# Designing a minibinder against a DNA-binding protein

How can a binder cover greasy side chains without stranding the polar groups next to them? That is the problem at this site on a DNA-binding protein, where leucines and tryptophans lie beside loops carrying positive and negative charges. All the structures and binding effects described here are computed, and none has been measured.

The target, possibly one domain of a larger protein: MEGNLPPIDLLNAPPVMPWRQFADWIRMNDEHDVVWGWIRNGYIPSHKVGKYVMVNVALLVKQLMEKEWDS

The starting design, a helical minibinder of 92 residues: SLKEELKSLKRALKVAEKNLEEAKKLKNRSEKLQILKQMLIIFYLMPNISKEIVELADKAAKAGDENIDKSIEEIIKEIKKEIKEVEKKINQ

In silico complex, binder last:
Amino acid sequence: MEGNLPPIDLLNAPPVMPWRQFADWIRMNDEHDVVWGWIRNGYIPSHKVGKYVMVNVALLVKQLMEKEWDS
Amino acid sequence: SLKEELKSLKRALKVAEKNLEEAKKLKNRSEKLQILKQMLIIFYLMPNISKEIVELADKAAKAGDENIDKSIEEIIKEIKKEIKEVEKKINQ
Repeated sequence: MEGNLPPIDLLNAPPVMPWRQFADWIRMNDEHDVVWGWIRNGYIPSHKVGKYVMVNVALLVKQLMEKEWDS
Repeated sequence: SLKEELKSLKRALKVAEKNLEEAKKLKNRSEKLQILKQMLIIFYLMPNISKEIVELADKAAKAGDENIDKSIEEIIKEIKKEIKEVEKKINQ
């Protein structure tokens, strides 16, 4: 059984973006500290480019759509 | 904890309400669907969001529902229902 990749291109978003831009993009504008916590704890794939922390949105979307939901 | 669950649900509600307002500003279904797909990302990240809410949003996003605004409104209604249930448990 093959699932379609959730296409990042259908999200009309850059595949990598600064973490504050990502927080605004997901409508967490008033909750940047929560988003930073997710990044620090490793829930959101990110990497440094110089001093800037960049969210790998393309990888995040792929991981979330492939993740089996365990509650 | 129930208080952490409530915080996550209220956060989800705020996100969904903001996304409904953005969706209403758009004229075509394809753009509205992008909003719904963005909202789904945050629901997958939230630790206390029920499987029912995530599945409702995922189903709407995959089906390309004819009325995206109504789909988001239904998701908001479900989140509000879960908030009331958690608040009831806290006040017992």

Substitutions are always in the binder. Each design is built from and compared with the reference, meaning the best design so far.

## Helix 2 and the target's leucines

What happens on changing glutamine 34 to phenylalanine, in helix 2? The design ranks lower. The glutamine lies against target Leu10 and Leu11 and hydrogen-bonds to the Leu10 backbone. The variant cannot be placed reliably, so its contacts are unknown, but a rigid ring may suit this spot less well than a flexible amide.

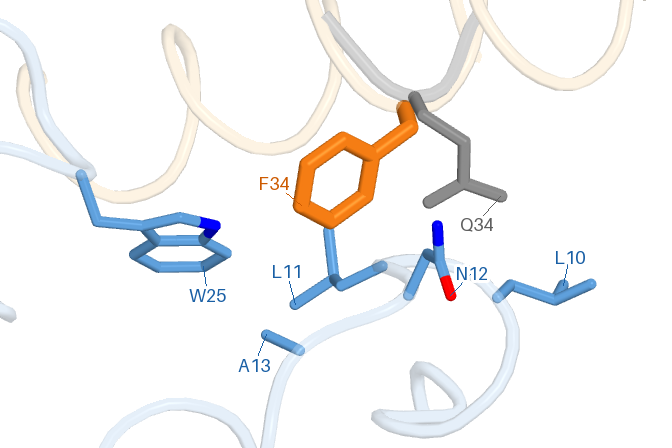
Glutamine 34 to phenylalanine, laid onto the earlier pose near target Leu10, Leu11 and Trp25, with the old side chain gray, the new one orange and target residues blue. Throughout, dashed lines are the polar contacts of just the one model drawn; the text goes by what most predictions agree on, which may be fewer bonds.

How does lysine 37 to tyrosine fare, one turn along? It is predicted to boost binding, and this design becomes the reference. The lysine touches target Leu11, while the tyrosine also reaches Leu10 and Met65. An uncharged residue plausibly suits these nonpolar neighbors better. Binder Gln34 loses its backbone hydrogen bond, so that bond does not appear essential.

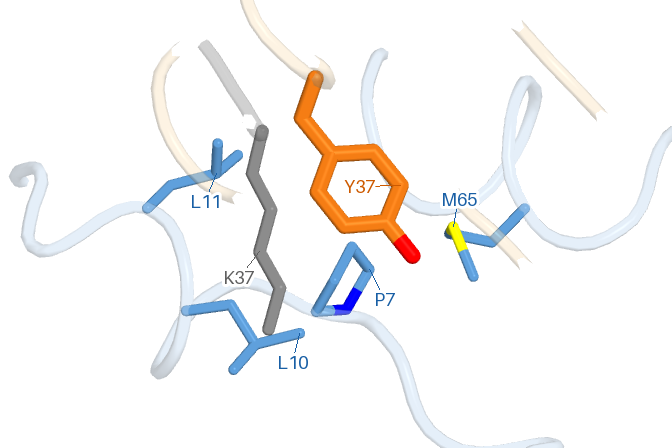
Lysine 37 to tyrosine, with target Pro7, Leu10, Leu11 and Met65.

## The hydrophobic center and its rim

What comes of combining arginine 11 to methionine, glutamate 22 to lysine, leucine 33 to methionine and tyrosine 44 to phenylalanine? Predicted affinity is lower. In helix 1, position 11 gives up a salt bridge to target Glu31, and the new Lys22 puts a positive charge near target Arg27. In helix 2, position 33 stays clear of the target, while Phe44 adds target Leu60 to the tyrosine's partners. Charge repulsion is a possible cause, but no substitution is isolated.

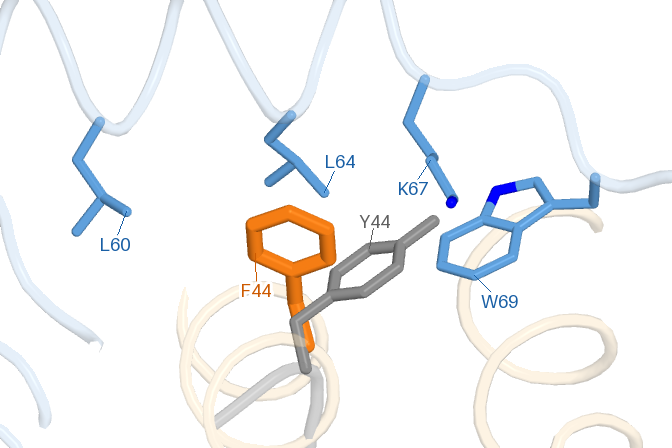
Tyrosine 44 to phenylalanine, with target Leu60, Leu64, Lys67 and Trp69.

What about valine 15 to isoleucine, leucine 45 to tyrosine, valine 54 to tyrosine and aspartate 58 to serine? Together they are computed to be unfavorable. Position 15 still only grazes target Met28, position 54 still meets Trp69, and position 58 loses its faint contact with Trp69. Binder Tyr45, in helix 2, gains target Leu60 and a hydrogen bond to the target Tyr43 backbone. These contacts do not reveal the cause of the decline.

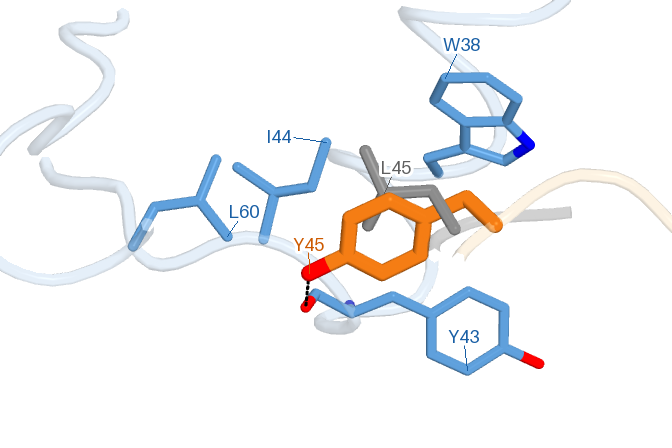
Leucine 45 to tyrosine, with target Trp38, Tyr43, Ile44 and Leu60.

What is the effect of isoleucine 41 to glutamate, midway along helix 2? The design ranks far lower. The isoleucine nestles against target Trp25 and Leu64, and the variant yields no trustworthy binding arrangement. The likely problem is the cost of stripping water from a carboxylate in such greasy surroundings.

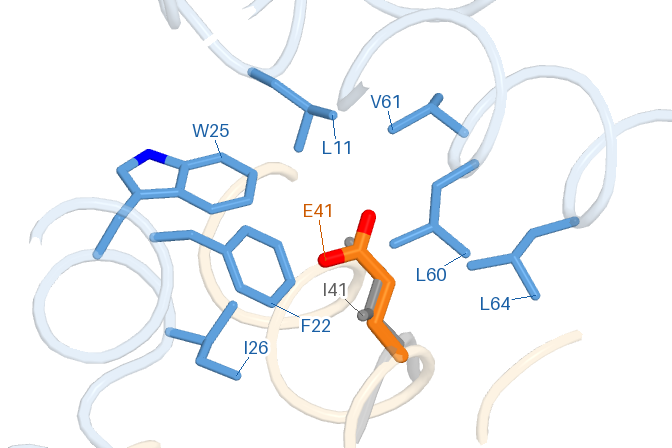
Isoleucine 41 to glutamate, laid onto the earlier pose near target Trp25, Ile26, Leu60 and Leu64.

How does the design respond to glutamate 55 to asparagine, in helix 3? Its rank is essentially unchanged, and the reference stays. The glutamate brushes target Trp69 and the asparagine meets it more fully, but this peripheral contact seems to count for little.

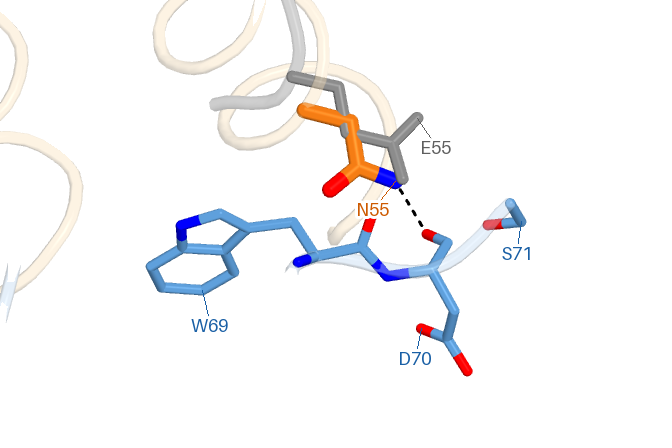
Glutamate 55 to asparagine, with target Trp69, Asp70 and Ser71.

What follows from glutamine 38 to valine, tyrosine 44 to arginine, aspartate 58 to valine and lysine 62 to aspartate? The set is predicted to diminish binding. Binder Val38 still touches target Trp25 but cannot make the glutamine's hydrogen bonds to the Trp25 backbone and Arg27. Binder Arg44 brings a charge beside target Leu5, Leu64 and Trp69, while positions 58 and 62 approach target Asn4. Either the lost bonds or the new charge could hurt, but the pose also shifts, obscuring the cause.

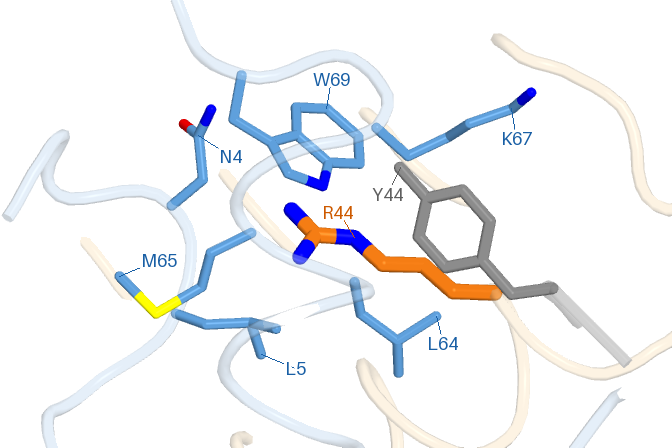
Tyrosine 44 to arginine, with target Leu5, Leu64, Lys67 and Trp69.

And leucine 45 to tyrosine by itself? This design ranks lower. The tyrosine keeps the leucine's partners, target Trp38, Tyr43 and Ile44, and adds Leu60 and a backbone hydrogen bond with Trp38. Meanwhile, binder Lys18 loses its contacts with target Arg27 and Asn29. The larger, more polar side chain may disturb how the binder sits, and may have contributed to the earlier combination's decline.

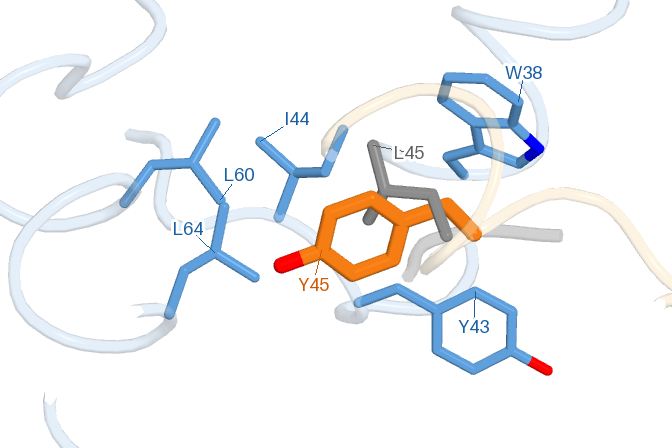
Leucine 45 to tyrosine alone, with target Trp38, Tyr43, Ile44, Leu60 and Leu64.

## Helix 1 beside the acidic loop

What does arginine 11 to lysine do? Predicted affinity stays about level, and the substitution is not kept. The lysine preserves the salt bridge to target Glu31 but no longer leans on Val34. The two positive side chains appear interchangeable here.

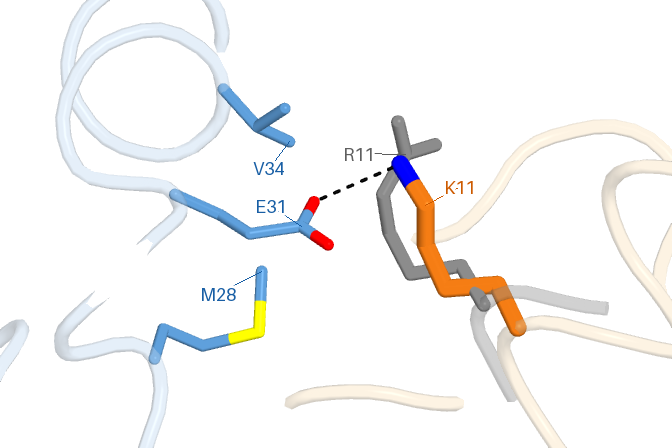
Arginine 11 to lysine, with target Met28, Glu31 and Val34.

What about arginine 11 to leucine? Predicted affinity is higher, making this the reference. The leucine rests against target Glu31 and Val34, as the arginine does, but has no salt bridge. An exposed ion pair often earns little because water competes for both charges, so a compact nonpolar side chain may serve better.

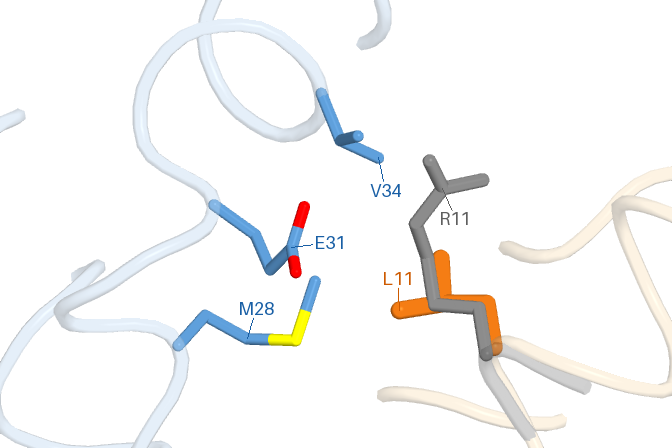
Arginine 11 to leucine, with target Met28, Glu31 and Val34.

## The middle of helix 2

How does isoleucine 42 to valine compare? It is computed to be favorable and is carried forward. Both side chains touch target Ile26 and Met28, but binder Leu40 and Tyr44 now also reach target Leu5. Removing one carbon may let the helix settle more comfortably.

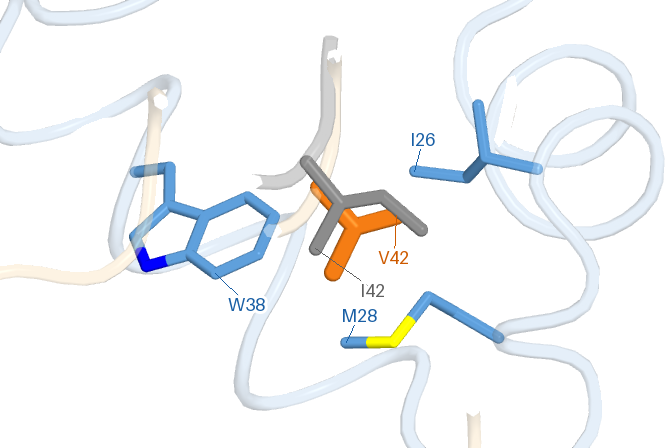
Isoleucine 42 to valine, with target Ile26, Met28 and Trp38.

Next door, what results from isoleucine 41 to tryptophan? The design ranks much lower. The isoleucine meets target Leu5, Trp25 and Leu64; the tryptophan leaves Leu5 and spreads to Ile8, Ile26, Leu60 and Val61. Around it, binder Tyr37, Gln38 and Leu40 lose contacts, suggesting that the ring wedges its neighbors away. Taken with the glutamate result, this position seems sensitive to both size and charge.

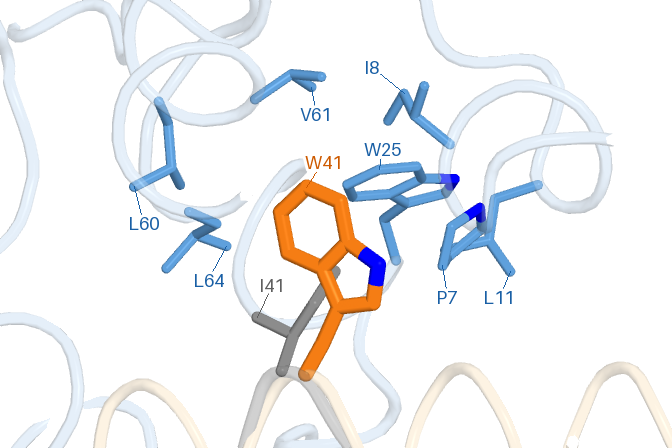
Isoleucine 41 to tryptophan, with target Ile8, Trp25, Leu60, Val61 and Leu64.

Where does leucine 45 to arginine lead? It is predicted to diminish binding. The arginine touches the same target residues, Trp38, Tyr43 and Ile44, but finds no salt-bridge partner. Like tyrosine, it is larger and more polar than leucine, which this patch appears to disfavor.

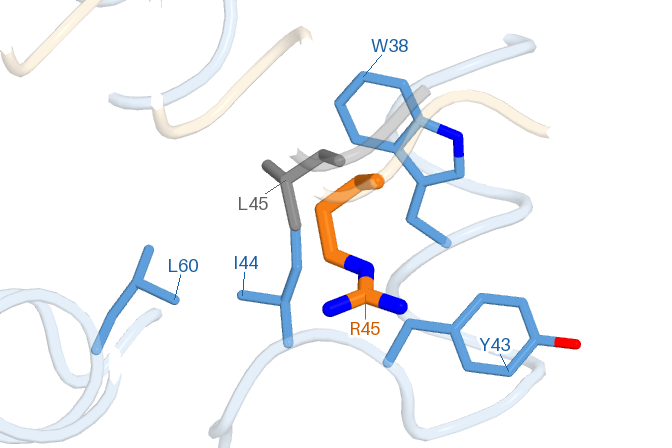
Leucine 45 to arginine, with target Trp38, Tyr43, Ile44 and Leu60.

## The flanks of the interface

What changes with leucine 11 to valine, in helix 1? The design ranks about the same, so leucine stays. The valine keeps target Met28 and Glu31 but loses Val34, while binder Val15 gains contact with Met28. Either branched nonpolar residue seems adequate.

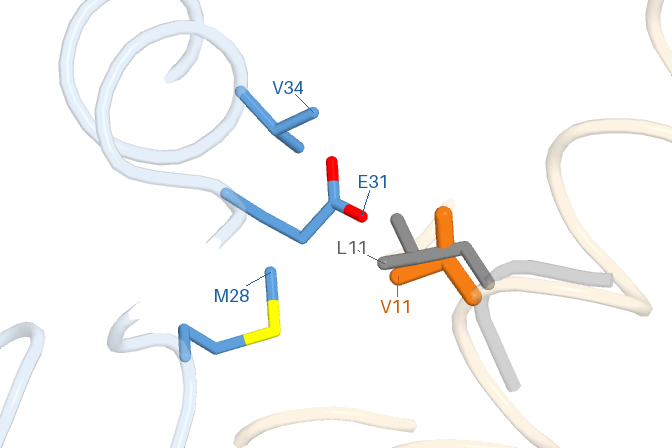
Leucine 11 to valine, with target Met28, Glu31 and Val34.

How about tyrosine 37 to alanine, in helix 2? Predicted affinity is much the same, and the reference keeps its tyrosine. In the current pose the ring touches target Leu5, Pro6 and Leu11, whereas alanine reaches only Pro6. The earlier gain may therefore owe more to removing lysine than to adding a ring, although the surrounding design has changed since then.

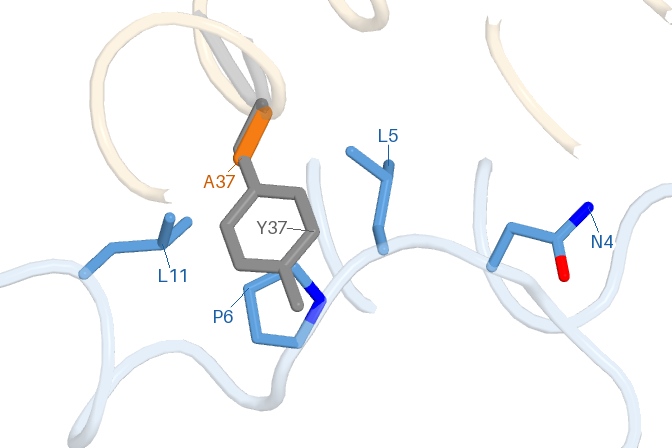
Tyrosine 37 to alanine, with target Leu5, Pro6 and Leu11.

What is the joint effect of lysine 18 to arginine, aspartate 58 to serine and alanine 63 to serine? The design ranks higher and becomes the reference. In helix 1, the lysine's hydrogen bond to target Asn29 gives way to an arginine that bonds to the Arg27 backbone and forms salt bridges with Asp30 and Glu31. In helix 3, Ser58 only skims target Asn4 and Trp69, and Ser63 makes no lasting contact. Arginine's broad guanidinium group can engage several partners at once, a plausible explanation, though it is not tested alone.

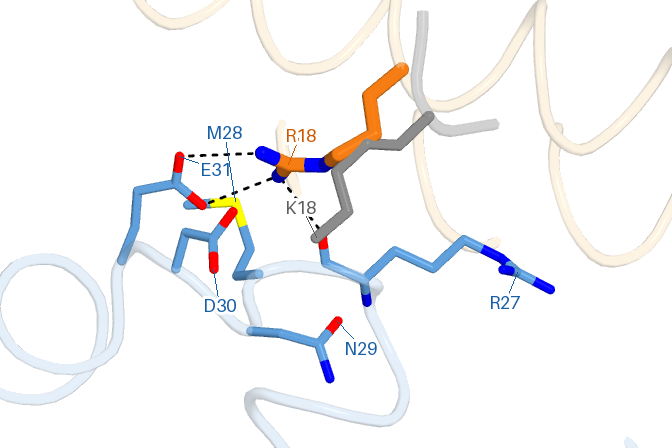
Lysine 18 to arginine, with target Arg27, Asn29, Asp30 and Glu31.

What happens with serine 30 to aspartate, leucine 40 to isoleucine, tyrosine 44 to leucine and glutamate 78 to lysine? The combination is computed to be favorable, and all four are kept. Binder positions 30 and 78 have no persistent target contact, and binder Ile40 retains target Leu5 while leaving Asn4. Binder Leu44 loses the tyrosine's hydrogen bond to target Asn4, yet fits among Asn4, Leu5, Leu64, Lys67 and Trp69, with a backbone hydrogen bond to Lys67. A smaller aliphatic residue may suit this recess, but the gain belongs to the whole set.

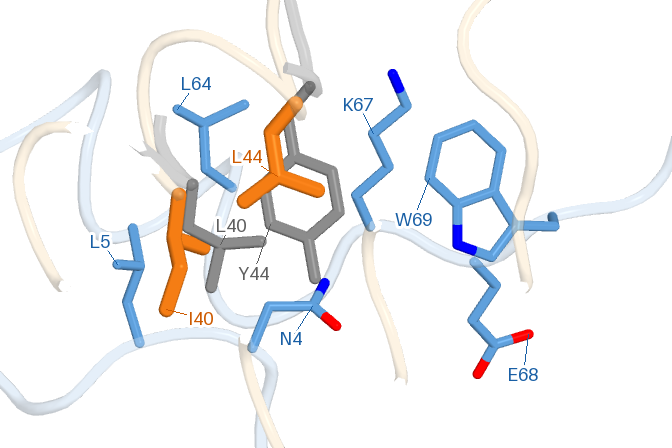
Tyrosine 44 to leucine and leucine 40 to isoleucine, with target Asn4, Leu5, Leu64, Lys67 and Trp69.

## The interface as a whole

That last design is the best overall. It ranks far higher than the start, and its interface is predicted with confidence.

Its sequence: SLKEELKSLKLALKVAERNLEEAKKLKNRDEKLQILYQMIIVFLLMPNISKEIVELASKAAKSGDENIDKSIEEIIKKIKKEIKEVEKKINQ

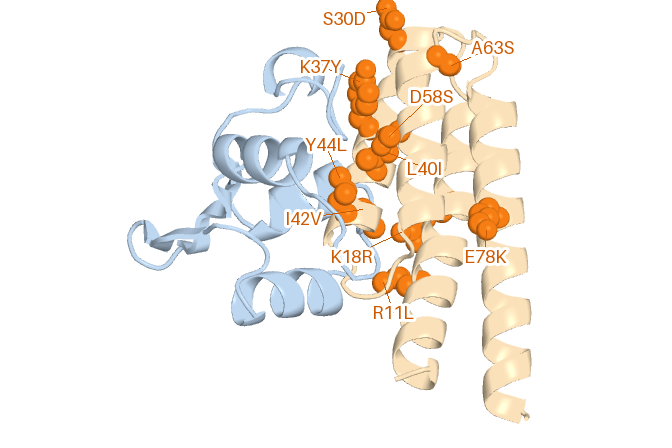
The final complex, with the target pale blue, the binder pale orange and side chains that differ from the start as orange spheres.

The predictions favor a helix 2 that presents modestly sized aliphatic side chains. Binder Ile41 is central, facing target Leu5, Trp25, Ile26 and Leu64. Binder Val42 covers target Ile26 and Met28, and binder Leu45 covers target Trp38, Tyr43 and Ile44. Leucine at binder position 44, near target Leu64 and Trp69, is supported only as part of a combination.

Around this center, the predictions favor leucine or valine at binder position 11 and tyrosine or alanine at 37. Binder Gln34 and Gln38 supply hydrogen bonds to the target backbone, and binder Arg18 pairs with target Asp30 and Glu31, although the individual value of Gln38 and Arg18 is uncertain.

The choices to avoid, on these predictions, are a charge or a bulky ring at binder positions 41 and 45, and phenylalanine at 34. On this surface, a side chain that fits appears to be worth more than one that reaches farther.